Client: Which surface of the target does this nanobody cover?

Consultant: The target is a bacterial purine nucleoside phosphoramidase, and the covered patch is mostly loops, with a little helix and strand. It mixes hydrophobic side chains with acidic ones. All the structures and binding effects we discuss are computed predictions, not measurements.

Client: The target sequence is: MGCLFCNIISGEIPSDKVYEDDSIYVFKDIDPQAPVHLLIIPKLHISSLDEVGEEHKELLSHILLKVKDFAEEFNLEKGYRLVVNTKEDGGQSVAHLHFHLLGGRSMQWPPG

The starting nanobody is: EVKLVESGGGLVQPGGSLRLSCAASGRISSKAVYGWYRQTPGKQRDLVAGIFFTGSTHYGDSVKGRFTISRDNTKNTVYLQMNSLKPEDTAVYYCAAWDYEPRDYEVTMYWGQGTQVTVSS

Predicted complex (target, then binder):
């Protein structure tokens, strides 16, 4: 009941955690779409990218800067793709802002 | 119909050990996440341990180092080995499974009926 990702952050639902700090939680997707598929989520519940505001600038910058660290950790030197699905047409299925980090294979174009 | 049946509970002295089993039957995803929860009267269920189809495990802080979760995929059975038991581990232990719909991240949760573990001198 409630937000799936909030329950994962709180430990109510188990996750395969990769990284955690004061503001973000990172775990492996249960149904990976690439050899490396991480979900990067803010601990603060924000429904979607459309709901971010000026007060979230430092949080968003932190997330984007951390992506490079994860790419290094997971040996993604050939490249990777970061995806933020937003609302129904963007394919967002959980109403908690999350970033997909996909890597470990060639990423196709078009994206969808 | 998915069913989870726990066994292995009982009365044990402090410092003792028990092994809980959870047999799963019915149609459930091979990627389902299994877990053990425990509940004392008047409190909400607490996550004790979880195991992923990859073999990765997760433990609550109060049981880390003492409890081990494992899975036998050929028998669809999940185990909880509980060592160095303490009176505070006394609870009803529930097996649970989270069957994720991959595309939508929707979760179907299944619960067993529970098995009592009592740690008492």
């Amino acid at each position: 009941m409630g937000c799936l990702f909030c329950n994962i952050i709180s430990g109510e639902i188990p996750s395969d955690k990769v990284y955690e700090d004061d503001s973000i939680y990172v775990f492996k997707d249960i149904d990976p779409q690439a050899p490396v598929h991480l979900l990067i989520i803010p601990k603060l519940h924000i429904s979607s990218l459309d709901e971010v505001g000026e007060e979230h600038k430092e949080l968003l910058s932190h997330i984007l800067l951390k992506v490079k660290d994860f790419a290094e950790e997971f040996n993604l030197e050939k490249g990777y793709r970061l995806v933020v699905n937003t609302k129904e047409d963007g394919g967002q299925s959980v109403a908690h802002l999350h970033f997909h980090l996909l890597g470990g294979r060639s990423m196709q174009w078009p994206p969808g | 119909e998915v069913k989870l049946v726990e066994s292995g509970g009982g009365l044990v002295q402090p410092g003792g050990s028990l092994r809980l089993s959870c047999a799963a039957s019915g149609r459930i995803s091979s990627k389902a996440v299994y877990g053990w929860y425990r509940q004392t009267p008047g409190k909400q269920r607490d996550l004790v341990a979880g195991i992923f189809f990859t073999g990765s495990t997760h433990y609550g802080d109060s049981v880390k180092g003492r409890f081990t979760i494992s899975r036998d995929n050929t028998k669809n059975t999940v185990y909880l080995q509980m060592n160095s038991l303490k009176p505070e581990d006394t609870a009803v232990y529930y097996c649970a499974a989270w069957d994720y719909e991959p595309r939508d991240y929707e979760v179907t949760m299944y619960w067993g009926q529970g098995t009592q573990v009592t740690v008492s001198s």

I number each chain sequentially, without an antibody scheme. Each round makes its swaps in the parent, meaning the best nanobody so far. In predicted binding, is S56Y/Y100L an improvement or a regression?

Consultant: A regression. In the parent, Ser56 in CDR2 hydrogen-bonds to target Asp16, and Tyr100 in CDR3 rests against target Leu4 and Ile30. The variant cannot be placed reliably, so its contacts are unknown, and neither swap can be blamed alone.

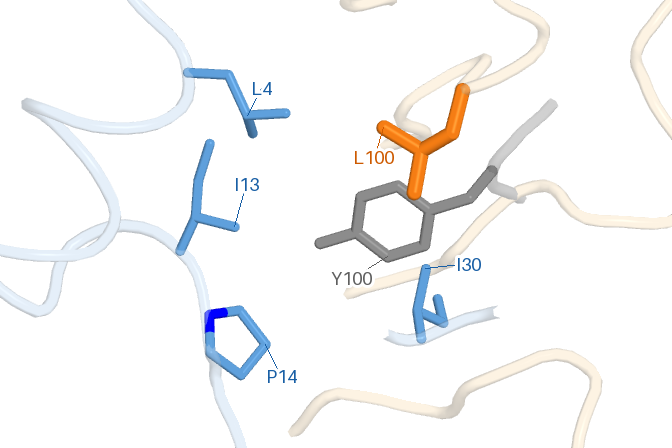
Y100L near target Leu4, Ile13, Pro14 and Ile30, with the old side chain gray, the new one orange and target residues blue. These views use one predicted model apiece and draw its polar contacts as dashes; the discussion ignores those that don't recur across predictions.

Client: Is F52Y/Y105L predicted to hurt binding?

Consultant: Yes, it hurts. The parent's Phe52, in CDR2, lies along target Pro14, Ser15 and Asp16. Its Tyr105, in CDR3, hydrogen-bonds to target Asp29 and contacts that residue and Val94. One swap adds a hydroxyl and the other removes a hydroxyl and ring, but without a trustworthy pose their effects remain unclear.

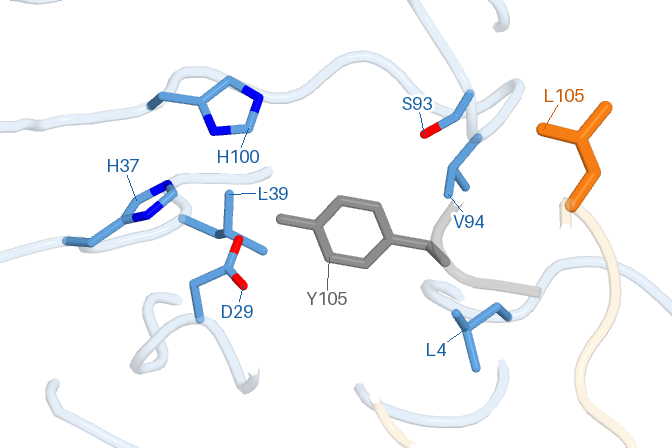
Y105L, overlaid on the parent's pose, near target Asp29, Leu39 and Val94.

Client: How would you characterise the effect of H58A/P102N?

Consultant: Neutral: modelled binding is about the same, and the parent stays. His58 in CDR2 leans on target Pro14, whereas alanine only grazes target Ser15. Pro102 in CDR3 hardly reaches target Asp31, and asparagine finds no lasting partner. Neither original side chain seems essential.

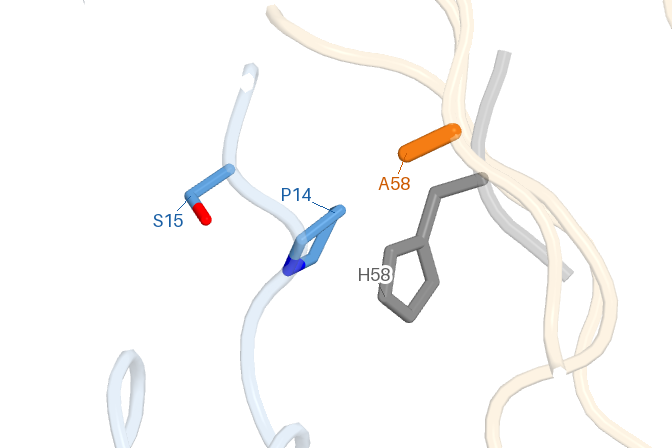
H58A beside target Pro14 and Ser15.

Client: Do you expect the target to be bound less tightly after Y100D?

Consultant: Yes, less tightly, by prediction. There is no dependable pose, but this swap isolates the position. It replaces an aromatic ring with a short, charged group, which probably suits the hydrophobic target residues Leu4 and Ile30 poorly.

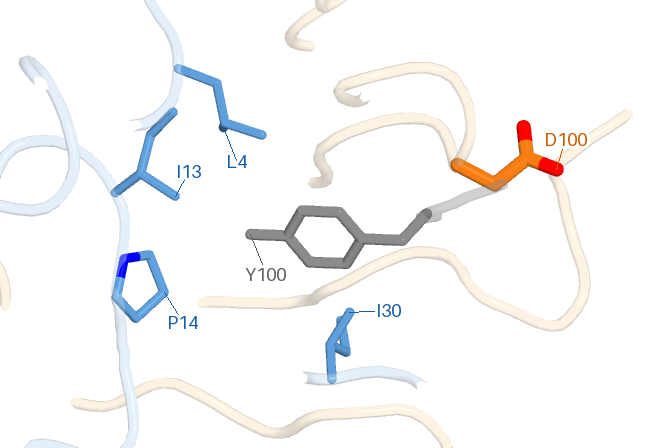
Y100D among target Leu4, Ile13, Pro14 and Ile30.

Client: Is Y100L/P102R a stronger binder in the predictions?

Consultant: No, a weaker one, with an uncertain placement. Leucine is hydrophobic but may not replace tyrosine's broad face against target Leu4 and Ile30. Trading the rigid proline near target Asp31 for arginine could also disturb CDR3.

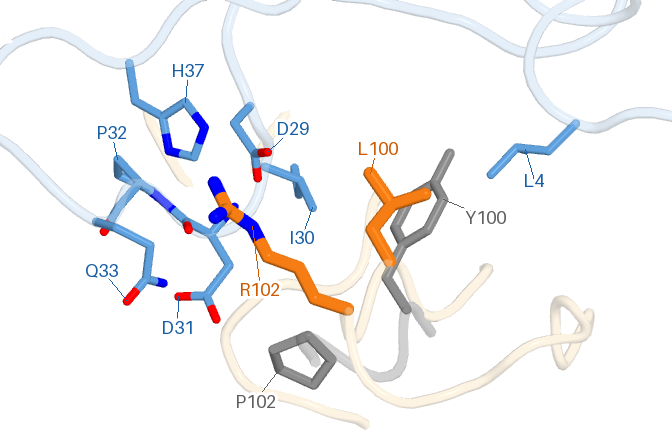
Y100L/P102R, overlaid on the parent's pose, near target Leu4, Ile30 and Asp31.

Client: Does Y105T improve on the parent or fall behind it?

Consultant: Its computed binding falls behind. Threonine keeps a hydroxyl, but on a much shorter side chain than the one reaching target Asp29 and Val94. No reliable pose emerges, so I cannot say that losing those contacts is the cause.

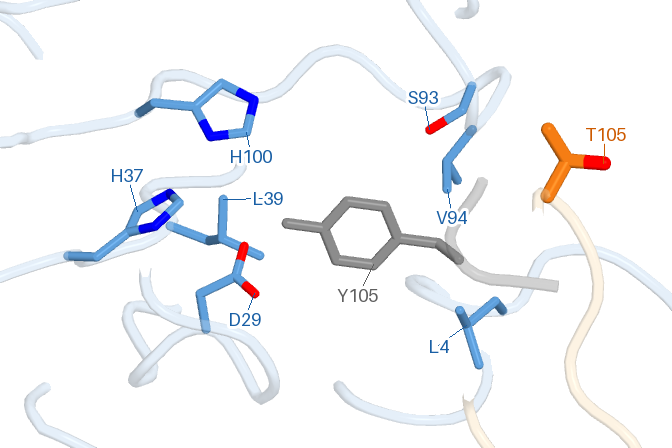
Y105T, overlaid on the parent's pose, near target Asp29, Ser93 and Val94.

Client: Does F52M/H58Q hurt predicted binding?

Consultant: No, it helps, and this variant becomes the parent. Flexible Met52 covers target Pro14, Ser15 and Asp16 as phenylalanine does. Gln58 exchanges histidine's contact with Pro14 for a hydrogen bond to the backbone of target Ser15, while the binder's Val33 picks up Pro14. The new bond may contribute, but the two swaps cannot be separated.

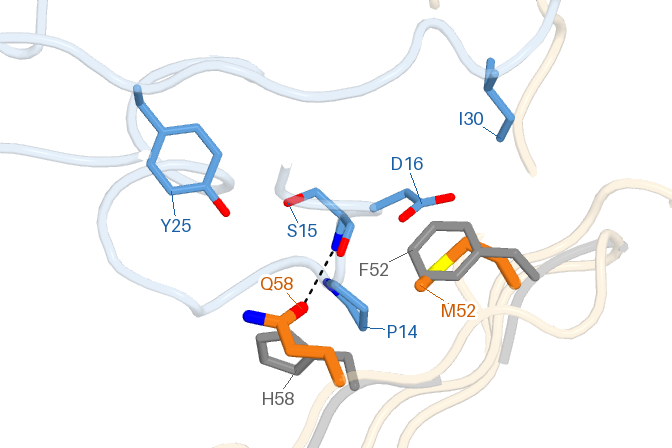
F52M/H58Q beside target Pro14, Ser15, Asp16 and Tyr25.

Client: What is the effect of Y105A on this parent?

Consultant: Neutral: predicted binding is essentially unaltered, and tyrosine stays. Alanine gives up the hydrogen bond to target Asp29 and the packing against Val94, only brushing Ser93 and Val94. Meanwhile, binder Pro102 gains a backbone hydrogen bond to target Ser93, which may compensate.

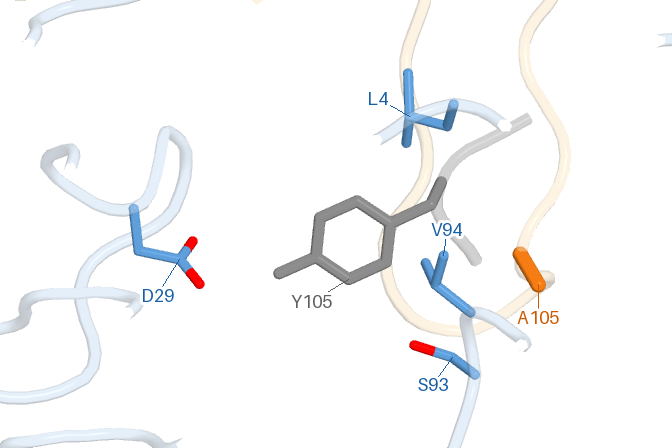
Y105A near target Leu4, Asp29, Ser93 and Val94.

Client: Is the target held less tightly after V33W/M52S?

Consultant: Yes, less tightly in the model. Val33 in CDR1 and Met52 in CDR2 both sit against target Pro14. Tryptophan may crowd that spot, and serine may be too small to cover target Pro14 through Asp16. With the variant's placement unresolved, both ideas remain guesses.

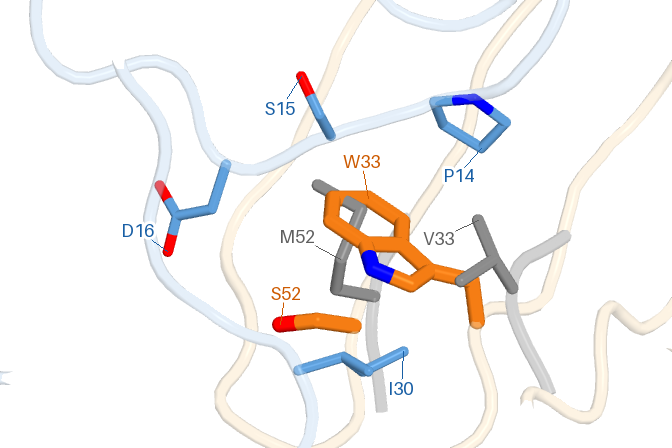
V33W/M52S near target Pro14, Ser15, Asp16 and Ile30.

Client: Is the R103G variant a stronger binder?

Consultant: Yes, it is predicted to be stronger, so the swap is carried forward. Arg103 in CDR3 has no stable partner, whereas Gly103 hydrogen-bonds through its backbone to target Asp31. Binder Tyr105 also gains contact with target Phe5 and Leu39. Glycine allows backbone shapes that other residues resist, which plausibly lets the loop settle closer.

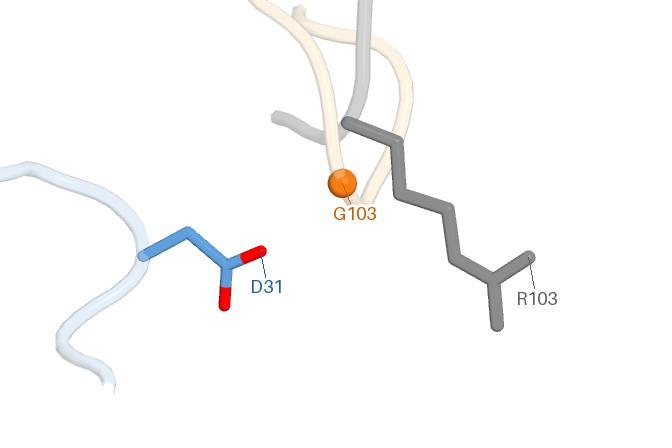
R103G beside target Asp31.

Client: Is T54S/D104T an improvement or a regression?

Consultant: An improvement in computed binding, and it becomes the parent. Position 54 in CDR2 skims target Asp16 either way, and position 104 in CDR3 loses a faint touch on target Ser93. Binder Val33 also loses target Ile30, and binder Tyr105 loses target Leu4 and Phe5. These contacts do not explain the gain.

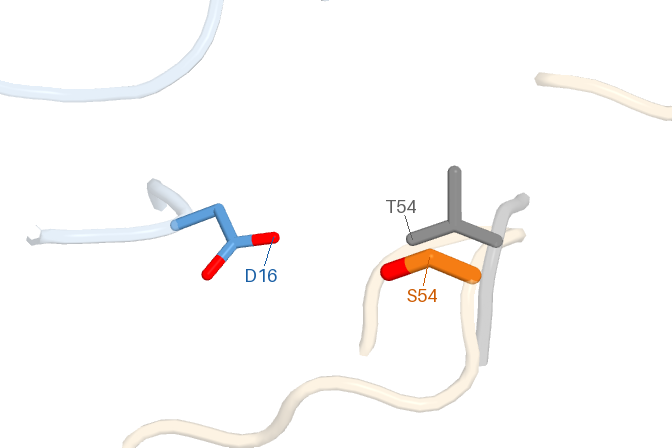
T54S beside target Asp16.

Client: Does W98V/Y105I hurt binding?

Consultant: Yes, badly, according to the prediction. Trp98 in CDR3 lies over target Ile13 and Pro14, which valine scarcely reaches. Binder Tyr105 hydrogen-bonds to target Asp29 and nestles against Asp29, Leu39, Val94 and His100, while isoleucine meets only target Ser93 and Val94. Binder Gly103 also loses its bond to target Asp31. A new contact between binder Val107 and target Leu4 apparently cannot make up for removing both aromatic side chains.

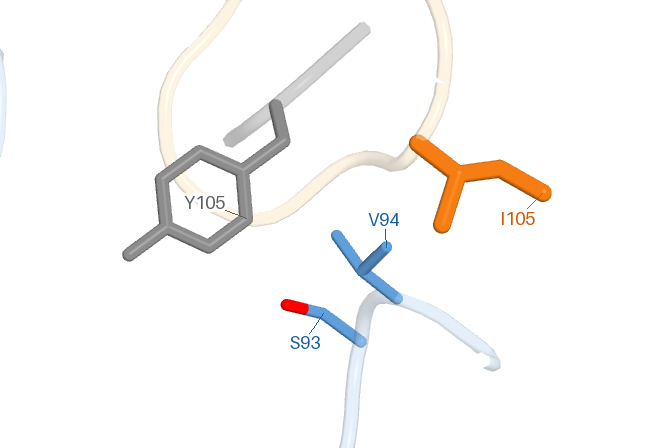
Y105I near target Ser93 and Val94, with the parent overlaid on the variant's pose.

Client: How would you describe the effect of M52R/V107W?

Consultant: Strongly unfavourable: modelled binding drops steeply. Arginine brings a charge to where methionine covers target Pro14, Ser15 and Asp16. Tryptophan adds bulk in CDR3, where valine just brushes target Met1 and Leu4. One might expect arginine to pair with Asp16, but there is no credible pose to show that, or to reveal which swap does the damage.

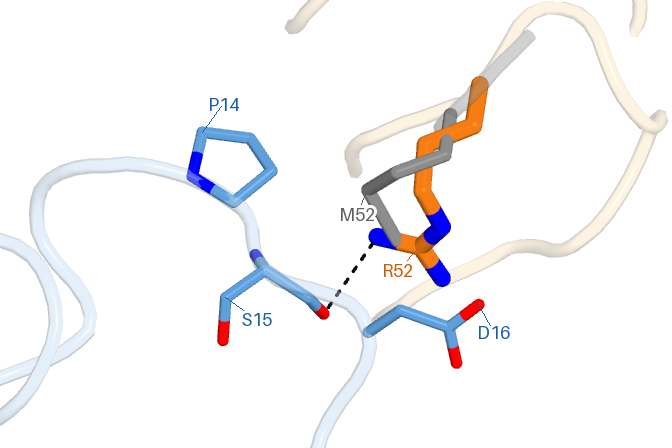
M52R near target Pro14, Ser15 and Asp16.

Client: Is the target bound less tightly after Y100W/G103T?

Consultant: Yes, far less tightly in the prediction. Binder Trp100 keeps target Leu4 and Ile30 and even adds Ile8. But Thr103 gives up glycine's backbone bond to target Asp31 and merely grazes target Ser93. Elsewhere, binder Trp98 loses target Pro14, and binder Tyr105 loses target Leu39. Together, the larger side chains seem to push CDR3 out of its fit, so an extra local contact can be misleading.

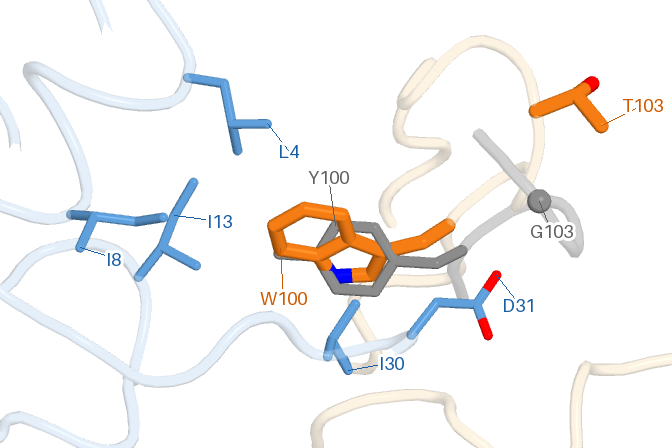
Y100W/G103T near target Leu4, Ile8, Ile30 and Asp31.

Client: Does Y34F/Q58V make a stronger binder?

Consultant: No, it is expected to bind about as well, so the parent is kept. Position 34 in CDR1 makes only slight contact with target Pro14, with or without its hydroxyl. Val58 trades glutamine's bond to the backbone of target Ser15 for packing against Pro14, while binder Trp98 loses that proline. Hydrophobic contact may be standing in for the hydrogen bond.

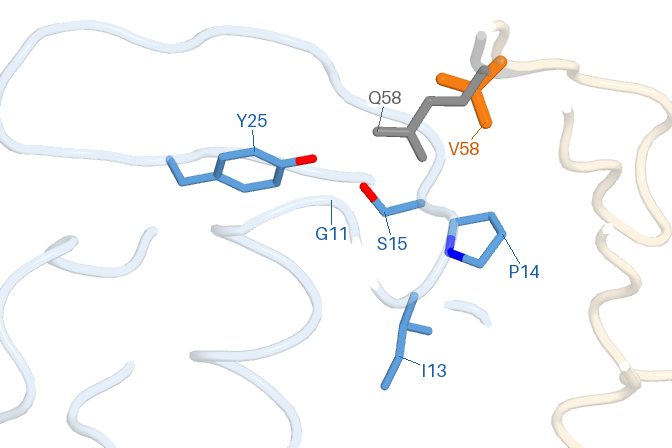
Q58V near target Pro14, Ser15 and Tyr25.

Client: Is V33T/G103R a step forward or back from the parent?

Consultant: A step back in predicted binding. Threonine has roughly valine's shape and still rests on target Pro14, though it is more polar. Restoring arginine at 103 removes the backbone bond to target Asp31, leaving faint contacts with that residue and Ser93. This fits the earlier advantage of glycine, although threonine could share the blame.

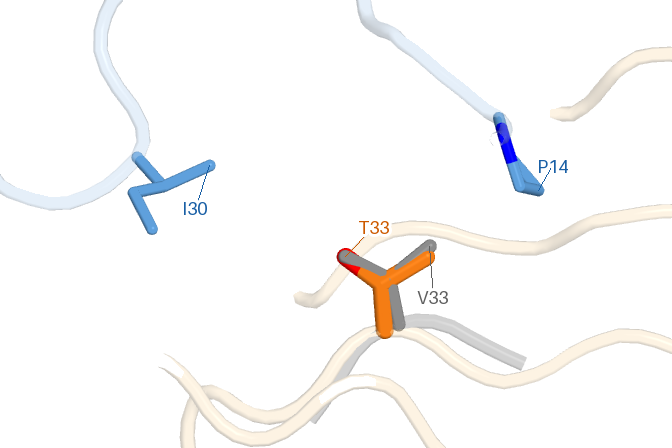
V33T beside target Pro14 and Ile30.

Client: Does Y105A hurt binding when made in the current parent?

Consultant: Yes, the computed loss is large. Alanine forfeits the hydrogen bond to target Asp29 and the packing against Asp29, Leu39, Val94 and His100, leaving only light touches on target Leu4, Ser93 and Val94. Binder Gly103 loses its bond to target Asp31 too. The same swap is neutral in the earlier parent, where tyrosine packs less extensively, so the altered loop probably depends more on this ring.

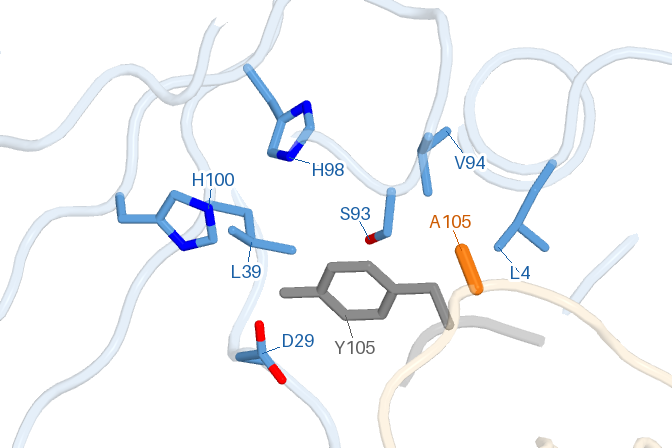
Y105A near target Asp29, Leu39, Val94 and His100.

Client: What effect does S56A/M109D have?

Consultant: A favourable one: predicted binding improves, and both swaps are kept. Ala56 drops serine's hydrogen bond to target Asp16 but stays in contact with it. Met109 in CDR3 hardly reaches target Met1, and aspartate has no consistent partner. The gains appear elsewhere: binder Gln58 hydrogen-bonds to target Tyr25, and binder Val107 settles against target Met1. That suggests a small shift in fit, which I cannot assign to either swap alone.

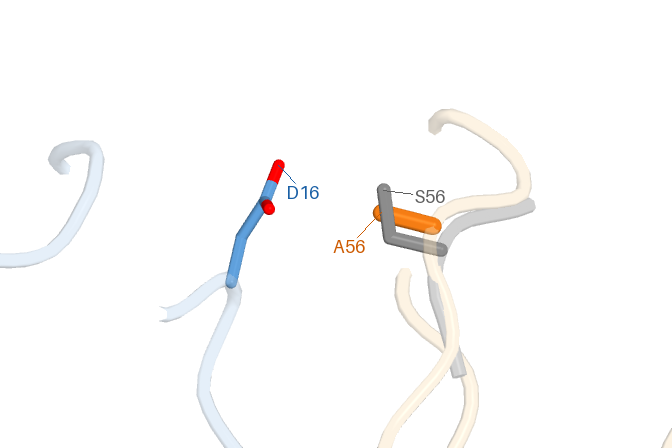
S56A beside target Asp16.

Client: Which design ranks best overall?

Consultant: That last variant, which is predicted to bind far better than the start. It carries F52M/T54S/S56A/H58Q/R103G/D104T/M109D, and its interface is modelled with confidence.

Its sequence is: EVKLVESGGGLVQPGGSLRLSCAASGRISSKAVYGWYRQTPGKQRDLVAGIMFSGATQYGDSVKGRFTISRDNTKNTVYLQMNSLKPEDTAVYYCAAWDYEPGTYEVTDYWGQGTQVTVSS

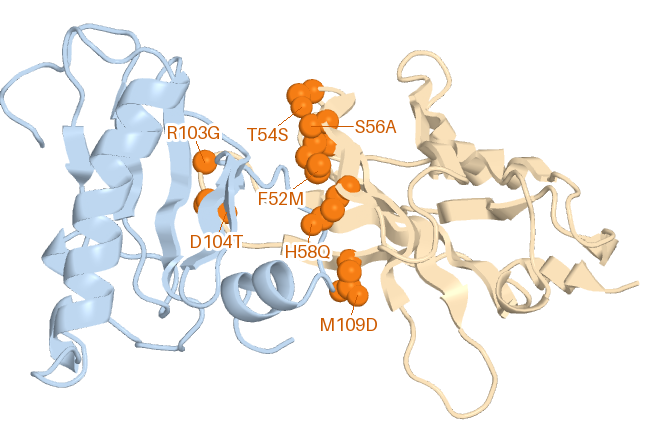
The whole final complex, with the target pale blue, the binder pale orange and the side chains that differ from the start as orange spheres.

Client: So what does this target want from a binder?

Consultant: The predictions favour hydrophobic cover around target Pro14, supplied by binder Val33, Leu47, Met52 and Trp98. They also favour two tyrosines in CDR3: Tyr100 against target Leu4 and Ile30, and Tyr105 bonded to target Asp29 with its ring against target Leu39 and Val94. Glycine is preferred at 103, probably for the loop shape it allows, although its bond to target Asp31 is not among the final design's main contacts.

Polar contacts complete the interface. Binder Lys31 forms a salt bridge with target Asp31, and binder Tyr37 bonds to the backbone of target Glu12, though no round tests either. Binder Gln58 bonds to target Ser15 and Tyr25, but that position appears tolerant, and binder position 56 can do without its hydroxyl.

The predictions argue against aspartate at 100 and against shrinking Tyr105 in the final loop. With less certainty, because the swaps come in pairs, they also disfavour leucine or tryptophan at 100, a smaller residue at 98, a bulky one at 33, replacing Gly103, and serine, tyrosine or arginine at 52.